# Tuning a minibinder against a Mobiluncus protein

The target was UPF0102 protein FYJ63_08430 from Mobiluncus.

Target sequence: MKTKVQPGRAAGRKPAGENRPSQGHYRDQLKIQRRAQKRFSRGNSSPRKNPHNRELGLAGEDMAVWFLEASGYEIVDRNWRCRIGEVDIVALTPEMQLAFVEVKTRSSHRHGTPGEAITYPKLSRMRRVMGAWFSAHEAPPHRGVRLDLVSVDWDGQGTPTISHRKGLK

Starting binder: MKKIIETKETKSGGIRITIKTSKNDTEYIFHKKKGIDNFMLIEKDKDDPDRTYKASLATLEDLEKVLQ

Backbone model:
């Protein structure tokens, strides 16, 4: 039995989004974030706070989720399991594709490492898990499906390196 | 030098800031996730054939530098 601990705070929803850049509002918001960043970094009982994201509870998968969100994706499901296997992330893309994402996390990276191609058996399993997911869920409106790989090279400290391969075959 | 700045709330409740330089077509994406003090900074790696992105954790100071 596995429990995922999310590092984020669910402070509830802010007001509905109007996309308006206001100088005064924007600068005040930035000042508030800087102060909160300082306090929240100290509030966690981890040995290292900034910028060590392991101490903030971020794992490689959480980094991939954040990357996808920052890229405009909407997270639909996470860590779904069935008898056939599991899918790490299901996300709706800005182009209305429903992406089934495998996340690979490595704590070290070698220059010139051969491509991390997904094998045909792995692709086949990903497709079967996708089918099972559709049997178990009502998918949001979408115009197609896609299998993706997000690779995260990150040791929990410093800057991650993220690679996103869209549309595995 | 002219910059185009777009700000949008994401469905997850965070804020995405896209900054484009009109001359060089350079694009920076900063995303602030609720409950996390840092931003995620995404830059395109234009030399990668798979259009790989370089992502990093960034501070408010980093955002301010790009906005200048």

All structures and outcomes here were computed, and none was measured in a laboratory.

## 1. p.Glu9Asp + p.Leu57Ala

Predicted affinity was much lower than for the starting design, and the mutant could not be placed reliably on the target. Binder Glu9 had made no lasting contact, whereas Leu57, on strand 5, had rested against target Trp66. Shortening the leucine plausibly removed hydrophobic support, although neither mutation was tested alone.

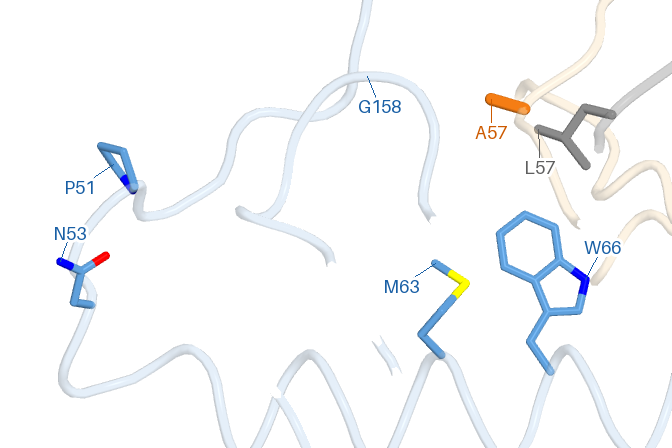
Binder p.Leu57Ala near target Met63 and Trp66, with the old side chain gray, the new one orange and target residues blue. These views use one predicted model apiece and draw its polar contacts as dashes; some don't hold up in repeat predictions, and the text doesn't count them.

## 2. p.Ile29Trp

This mutation gave higher predicted affinity. On binder strand 3, isoleucine had only grazed target Ala70, but tryptophan packed against target Ser71, its broad ring probably covering surface that had been out of reach. The binder also shifted, bringing its Leu57 against target Met63. This mutant became the best design so far.

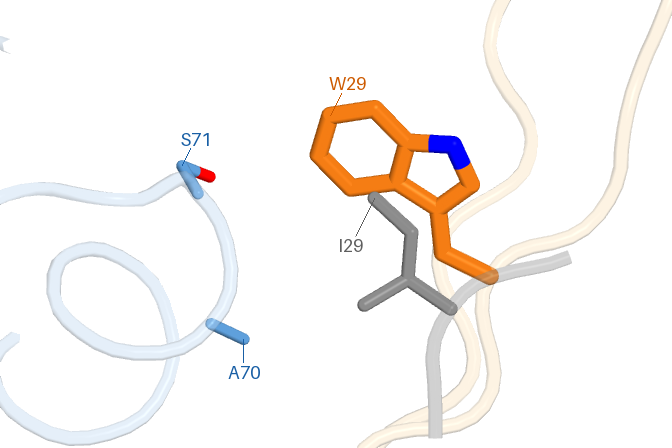
Binder p.Ile29Trp beside target Ala70 and Ser71.

## 3. p.Ser12Asp + p.Arg16Lys

Compared with the best design so far, predicted affinity was far lower. Binder loop residue Ser12 had touched target Glu69; aspartate lost that contact, perhaps through repulsion between the acids. On strand 2, Arg16 had hydrogen-bonded to the backbone of target Ala70, which lysine merely brushed. The binder moved, its Trp29 left target Ser71, and both mutations were dropped.

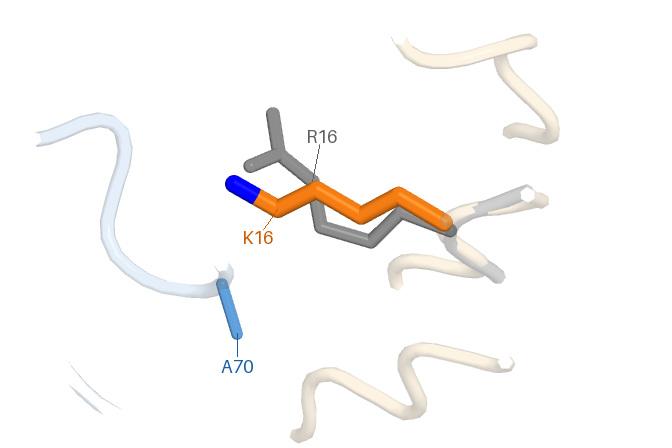
Binder p.Arg16Lys near target Ala70, with the old binder overlaid on the new pose.

## 4. p.Asn38Phe + p.Met40Lys

The pair had much lower predicted affinity and was discarded. Binder Met40, on strand 4, had nestled against target Trp66, Phe67 and Ile162, and loop residue Asn38 had skimmed Trp66. Neither replacement held a contact. A charge probably suited this hydrophobic patch poorly, though phenylalanine may have contributed. In the altered pose, binder Arg16 and His31 lost their hydrogen bonds.

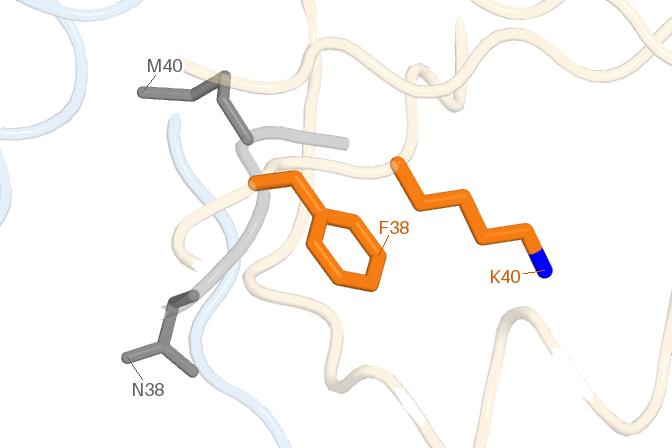
Binder p.Asn38Phe + p.Met40Lys, with no target residue close enough to draw.

## 5. p.His31Tyr

Predicted affinity was lower, so histidine stayed. On binder strand 3, His31 had hydrogen-bonded to target Trp66 and packed against Ala70. Tyrosine lay against both, and against Glu69, but lacked that bond. The binder repositioned, gaining some contacts while its Met40 left target Ile162. Extra surface apparently could not replace a well-placed polar interaction.

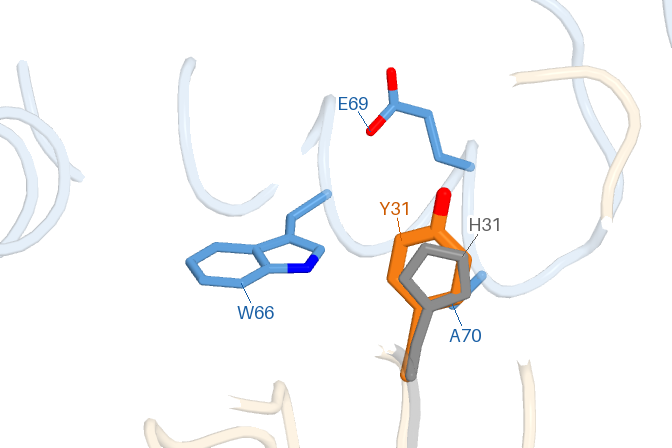
Binder p.His31Tyr among target Trp66, Glu69 and Ala70.

## 6. p.His31Gln + p.Asn38Thr

This mutant was rejected with far lower predicted affinity and no dependable binding pose. Glutamine can form hydrogen bonds, but its flexible chain may not have reproduced the geometry of binder His31 against target Trp66. Binder Asn38 had been a marginal contact, yet its replacement could not be cleared of blame.

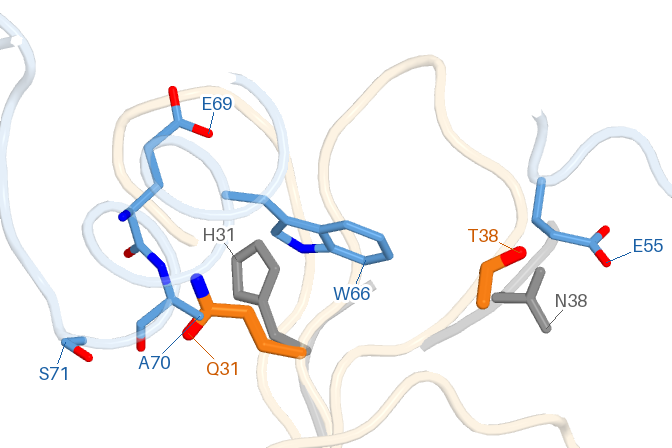
Binder p.His31Gln + p.Asn38Thr overlaid on the earlier pose, near target Trp66, Glu69 and Ala70.

## 7. p.Met40Trp

Predicted affinity dropped steeply, and the mutation was not kept. Binder Met40 had fitted among target Trp66, Phe67 and Ile162, but with tryptophan no convincing complex emerged. Together with the lysine mutant, this suggested that the site needed a side chain both nonpolar and pliable.

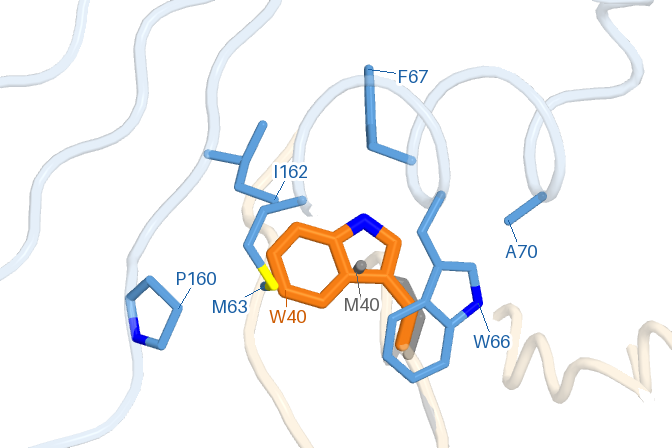
Binder p.Met40Trp overlaid on the earlier pose, among target Trp66, Phe67 and Ile162.

## 8. p.Arg16Ile + p.Ala55Ile

Much lower predicted affinity ruled out this pair. Binder Ile16 touched target Glu69 and Ala70, but its side chain could not supply arginine's hydrogen bond. On binder strand 5, Ala55 had touched target Phe67 and paired backbone to backbone with Ile162. Isoleucine bonded to Pro160 instead, while binder Tyr53 took over at Ile162. The strand pairing had slipped, possibly because of the added bulk.

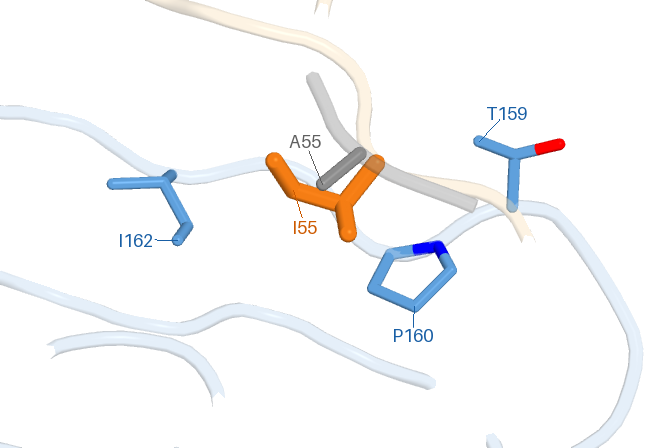
Binder p.Ala55Ile near target Thr159, Pro160 and Ile162.

## 9. p.Arg16Lys

Even alone, this mutation left predicted affinity far lower, and arginine was retained. The binder shifted, and lysine again only brushed target Ala70. Since it preserved the positive charge, what mattered was probably the ability of arginine's longer, guanidinium-tipped chain to hydrogen-bond to the target backbone.

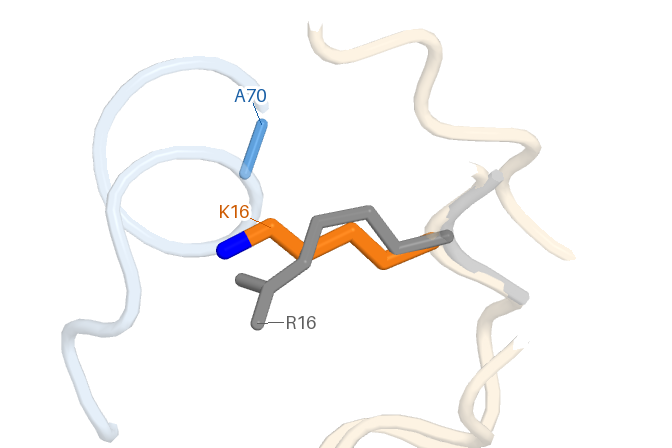
Binder p.Arg16Lys beside target Ala70.

## 10. p.Lys33Tyr + p.Ala55Gly

Predicted affinity was higher, and both mutations were carried into the new best design so far. Binder loop residue Lys33 had lain against target Trp66 and formed a salt bridge with Glu69. Tyrosine kept the packing and hydrogen-bonded to Glu69 instead, its ring and hydroxyl plausibly suiting these aromatic and acidic neighbors.

Binder Gly55 gave up alanine's packing but preserved the backbone bond to target Ile162. Elsewhere, binder Met40 reached target Ala70, while binder Tyr53 left target Phe67. Neither mutation could be credited individually.

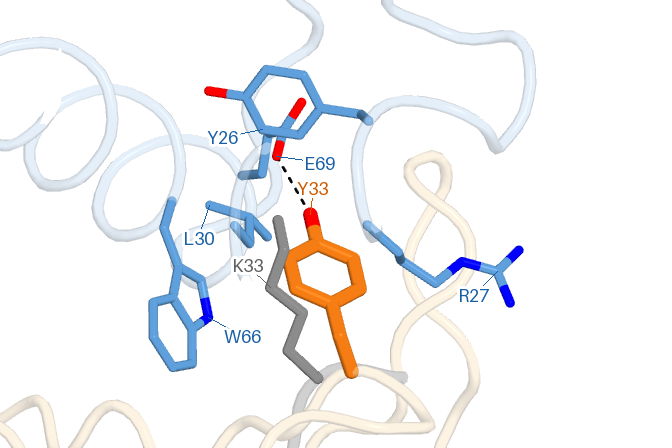
Binder p.Lys33Tyr near target Trp66 and Glu69.

## 11. p.Arg51Tyr

Against the updated design, predicted affinity was much lower, so Arg51 remained. This binder loop residue had hydrogen-bonded to the backbones of target Lys166 and Gly167, despite sitting near the like charge of Arg165. With tyrosine, the pose changed and the position lost steady contact. Those bonds seemingly outweighed any repulsion.

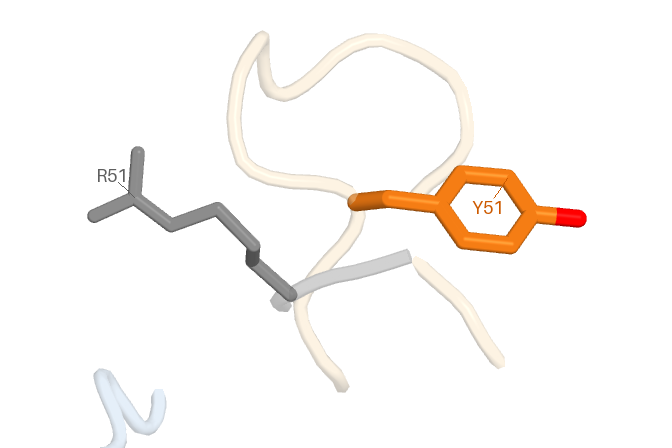
Binder p.Arg51Tyr, with no target residue near enough to be shown.

## 12. p.Ile42Glu

Glutamate brought far lower predicted affinity and was rejected. Binder Ile42, on strand 4, had covered target Phe67, Ala70 and Ser71, whereas the mutant found no trustworthy pose. Burying a carboxylate against this largely nonpolar surface would probably have cost hydration with little in return.

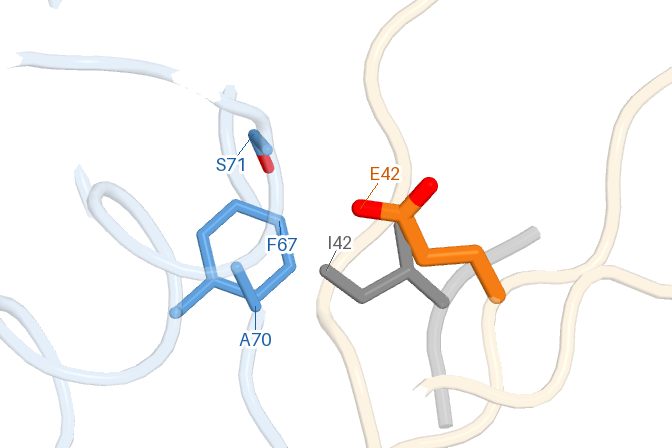
Binder p.Ile42Glu overlaid on the earlier pose, facing target Phe67, Ala70 and Ser71.

## 13. p.Lys54Leu + p.Leu57Ile

These strand 5 mutations were set aside for much lower predicted affinity, with the binder's placement uncertain. Binder Lys54 had only skimmed target Phe67 and Ile162, while Leu57 had fitted against target Met63, Trp66 and Pro160. Isoleucine branches closer to the backbone and may have spoiled that fit, but the mutations were not separated.

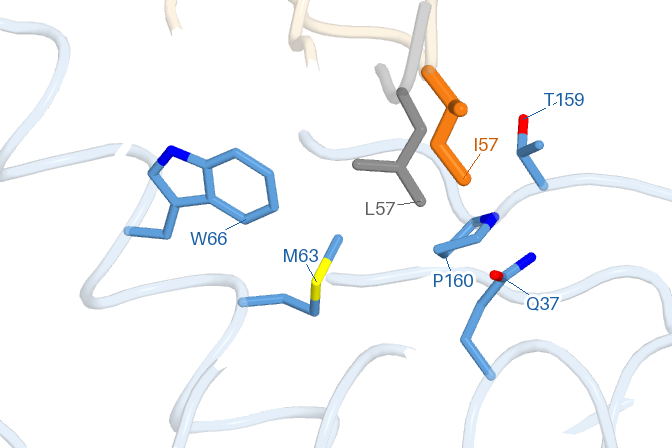
Binder p.Leu57Ile overlaid on the earlier pose, near target Met63, Trp66 and Pro160.

## 14. p.His31Tyr + p.Leu41Phe

Predicted affinity was far lower, and neither mutation was adopted. Binder Tyr31 hydrogen-bonded to target Glu69 rather than Trp66, while binder Tyr33 lost its own bond to Glu69, hinting at competition. The shifted pose also broke the bond from binder Arg16 to target Ala70. Position 41, on strand 4, had no stable contact before or after, leaving its role unexplained.

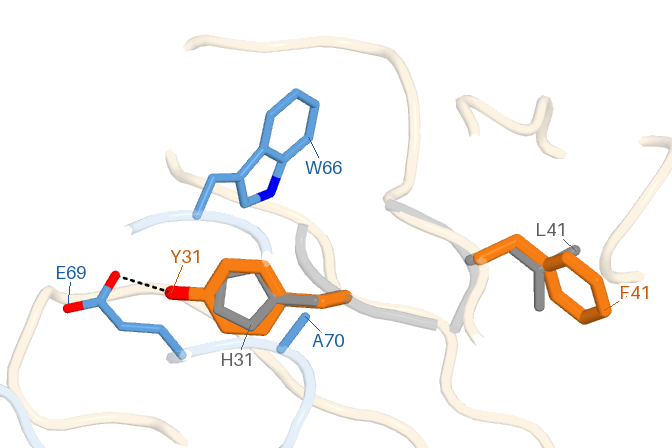
Binder p.His31Tyr + p.Leu41Phe, shown with target Trp66, Glu69 and Ala70.

## 15. p.Trp29Lys + p.Asn38Ile

This combination was dropped after predicted affinity came out much lower. Binder Lys29 scarcely reached target Ser71, probably for lack of tryptophan's broad face, and binder Ile38 made only glancing contacts with target Gln33, Gln37 and Trp66. Binder His31 and Ile36 also lost interactions with Trp66. Either mutation could have contributed.

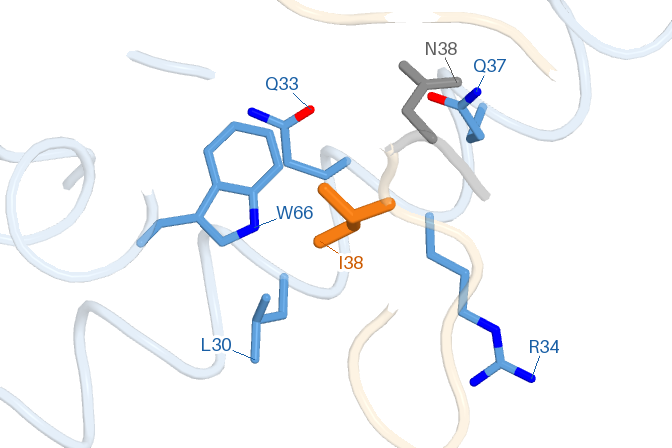
Binder p.Asn38Ile near target Gln33, Gln37 and Trp66.

## 16. p.Phe39Tyr

One added hydroxyl made predicted affinity far lower, so phenylalanine stayed. Binder Phe39, on strand 4, had only brushed target Trp66, and tyrosine held no contact. The binder moved, and its His31 and Tyr33 lost their hydrogen bonds. Direct contacts at position 39 did not explain so large an effect.

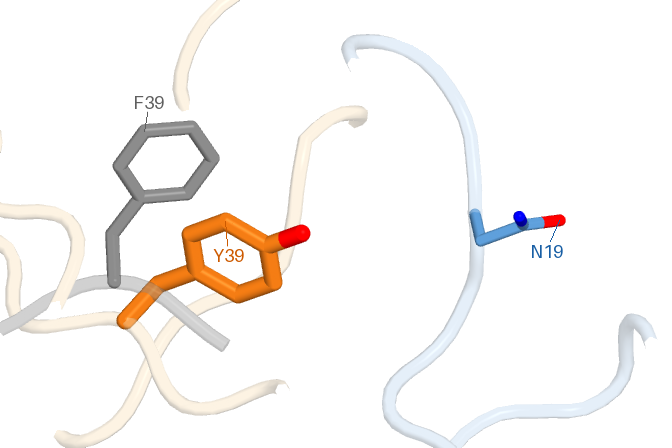
Binder p.Phe39Tyr, shown with target Asn19.

## The final design and what this target wants

The best design overall carried p.Ile29Trp + p.Lys33Tyr + p.Ala55Gly. Its predicted affinity was much higher than the starting design's, and its interface was modelled with confidence.

Final binder: MKKIIETKETKSGGIRITIKTSKNDTEYWFHKYKGIDNFMLIEKDKDDPDRTYKGSLATLEDLEKVLQ

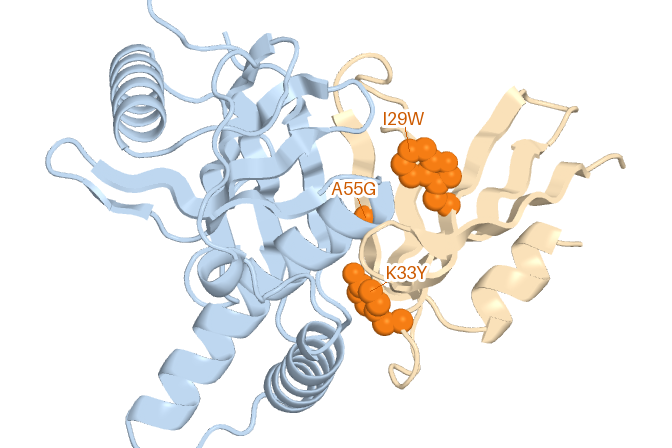
The final complex, with the target pale blue, the binder pale orange and side chains that differ from the start as orange spheres.

The predictions favored close-fitting hydrophobic side chains over the target's helix from Met63 to Ser71: binder Met40 and Ile42 over Phe67 and Ala70, Leu57 against Met63 and Trp66, and the large Trp29 at Ser71. Around these, they favored precise hydrogen bonds, from binder Arg16 to the target's Ala70 backbone and from binder His31 to target Trp66. Binder Tyr33, bonded to target Glu69, was favored together with Gly55.

Along the target's stretch from Ile162 to Gly167, the preferred models kept backbone bonds through binder Arg51, Tyr53 and a small residue at 55. The predictions argued against charge at binder position 42, excess bulk and probably charge at 40, and disturbing Leu57. Even conservative swaps, such as p.Arg16Lys and p.Phe39Tyr, were strongly disfavored.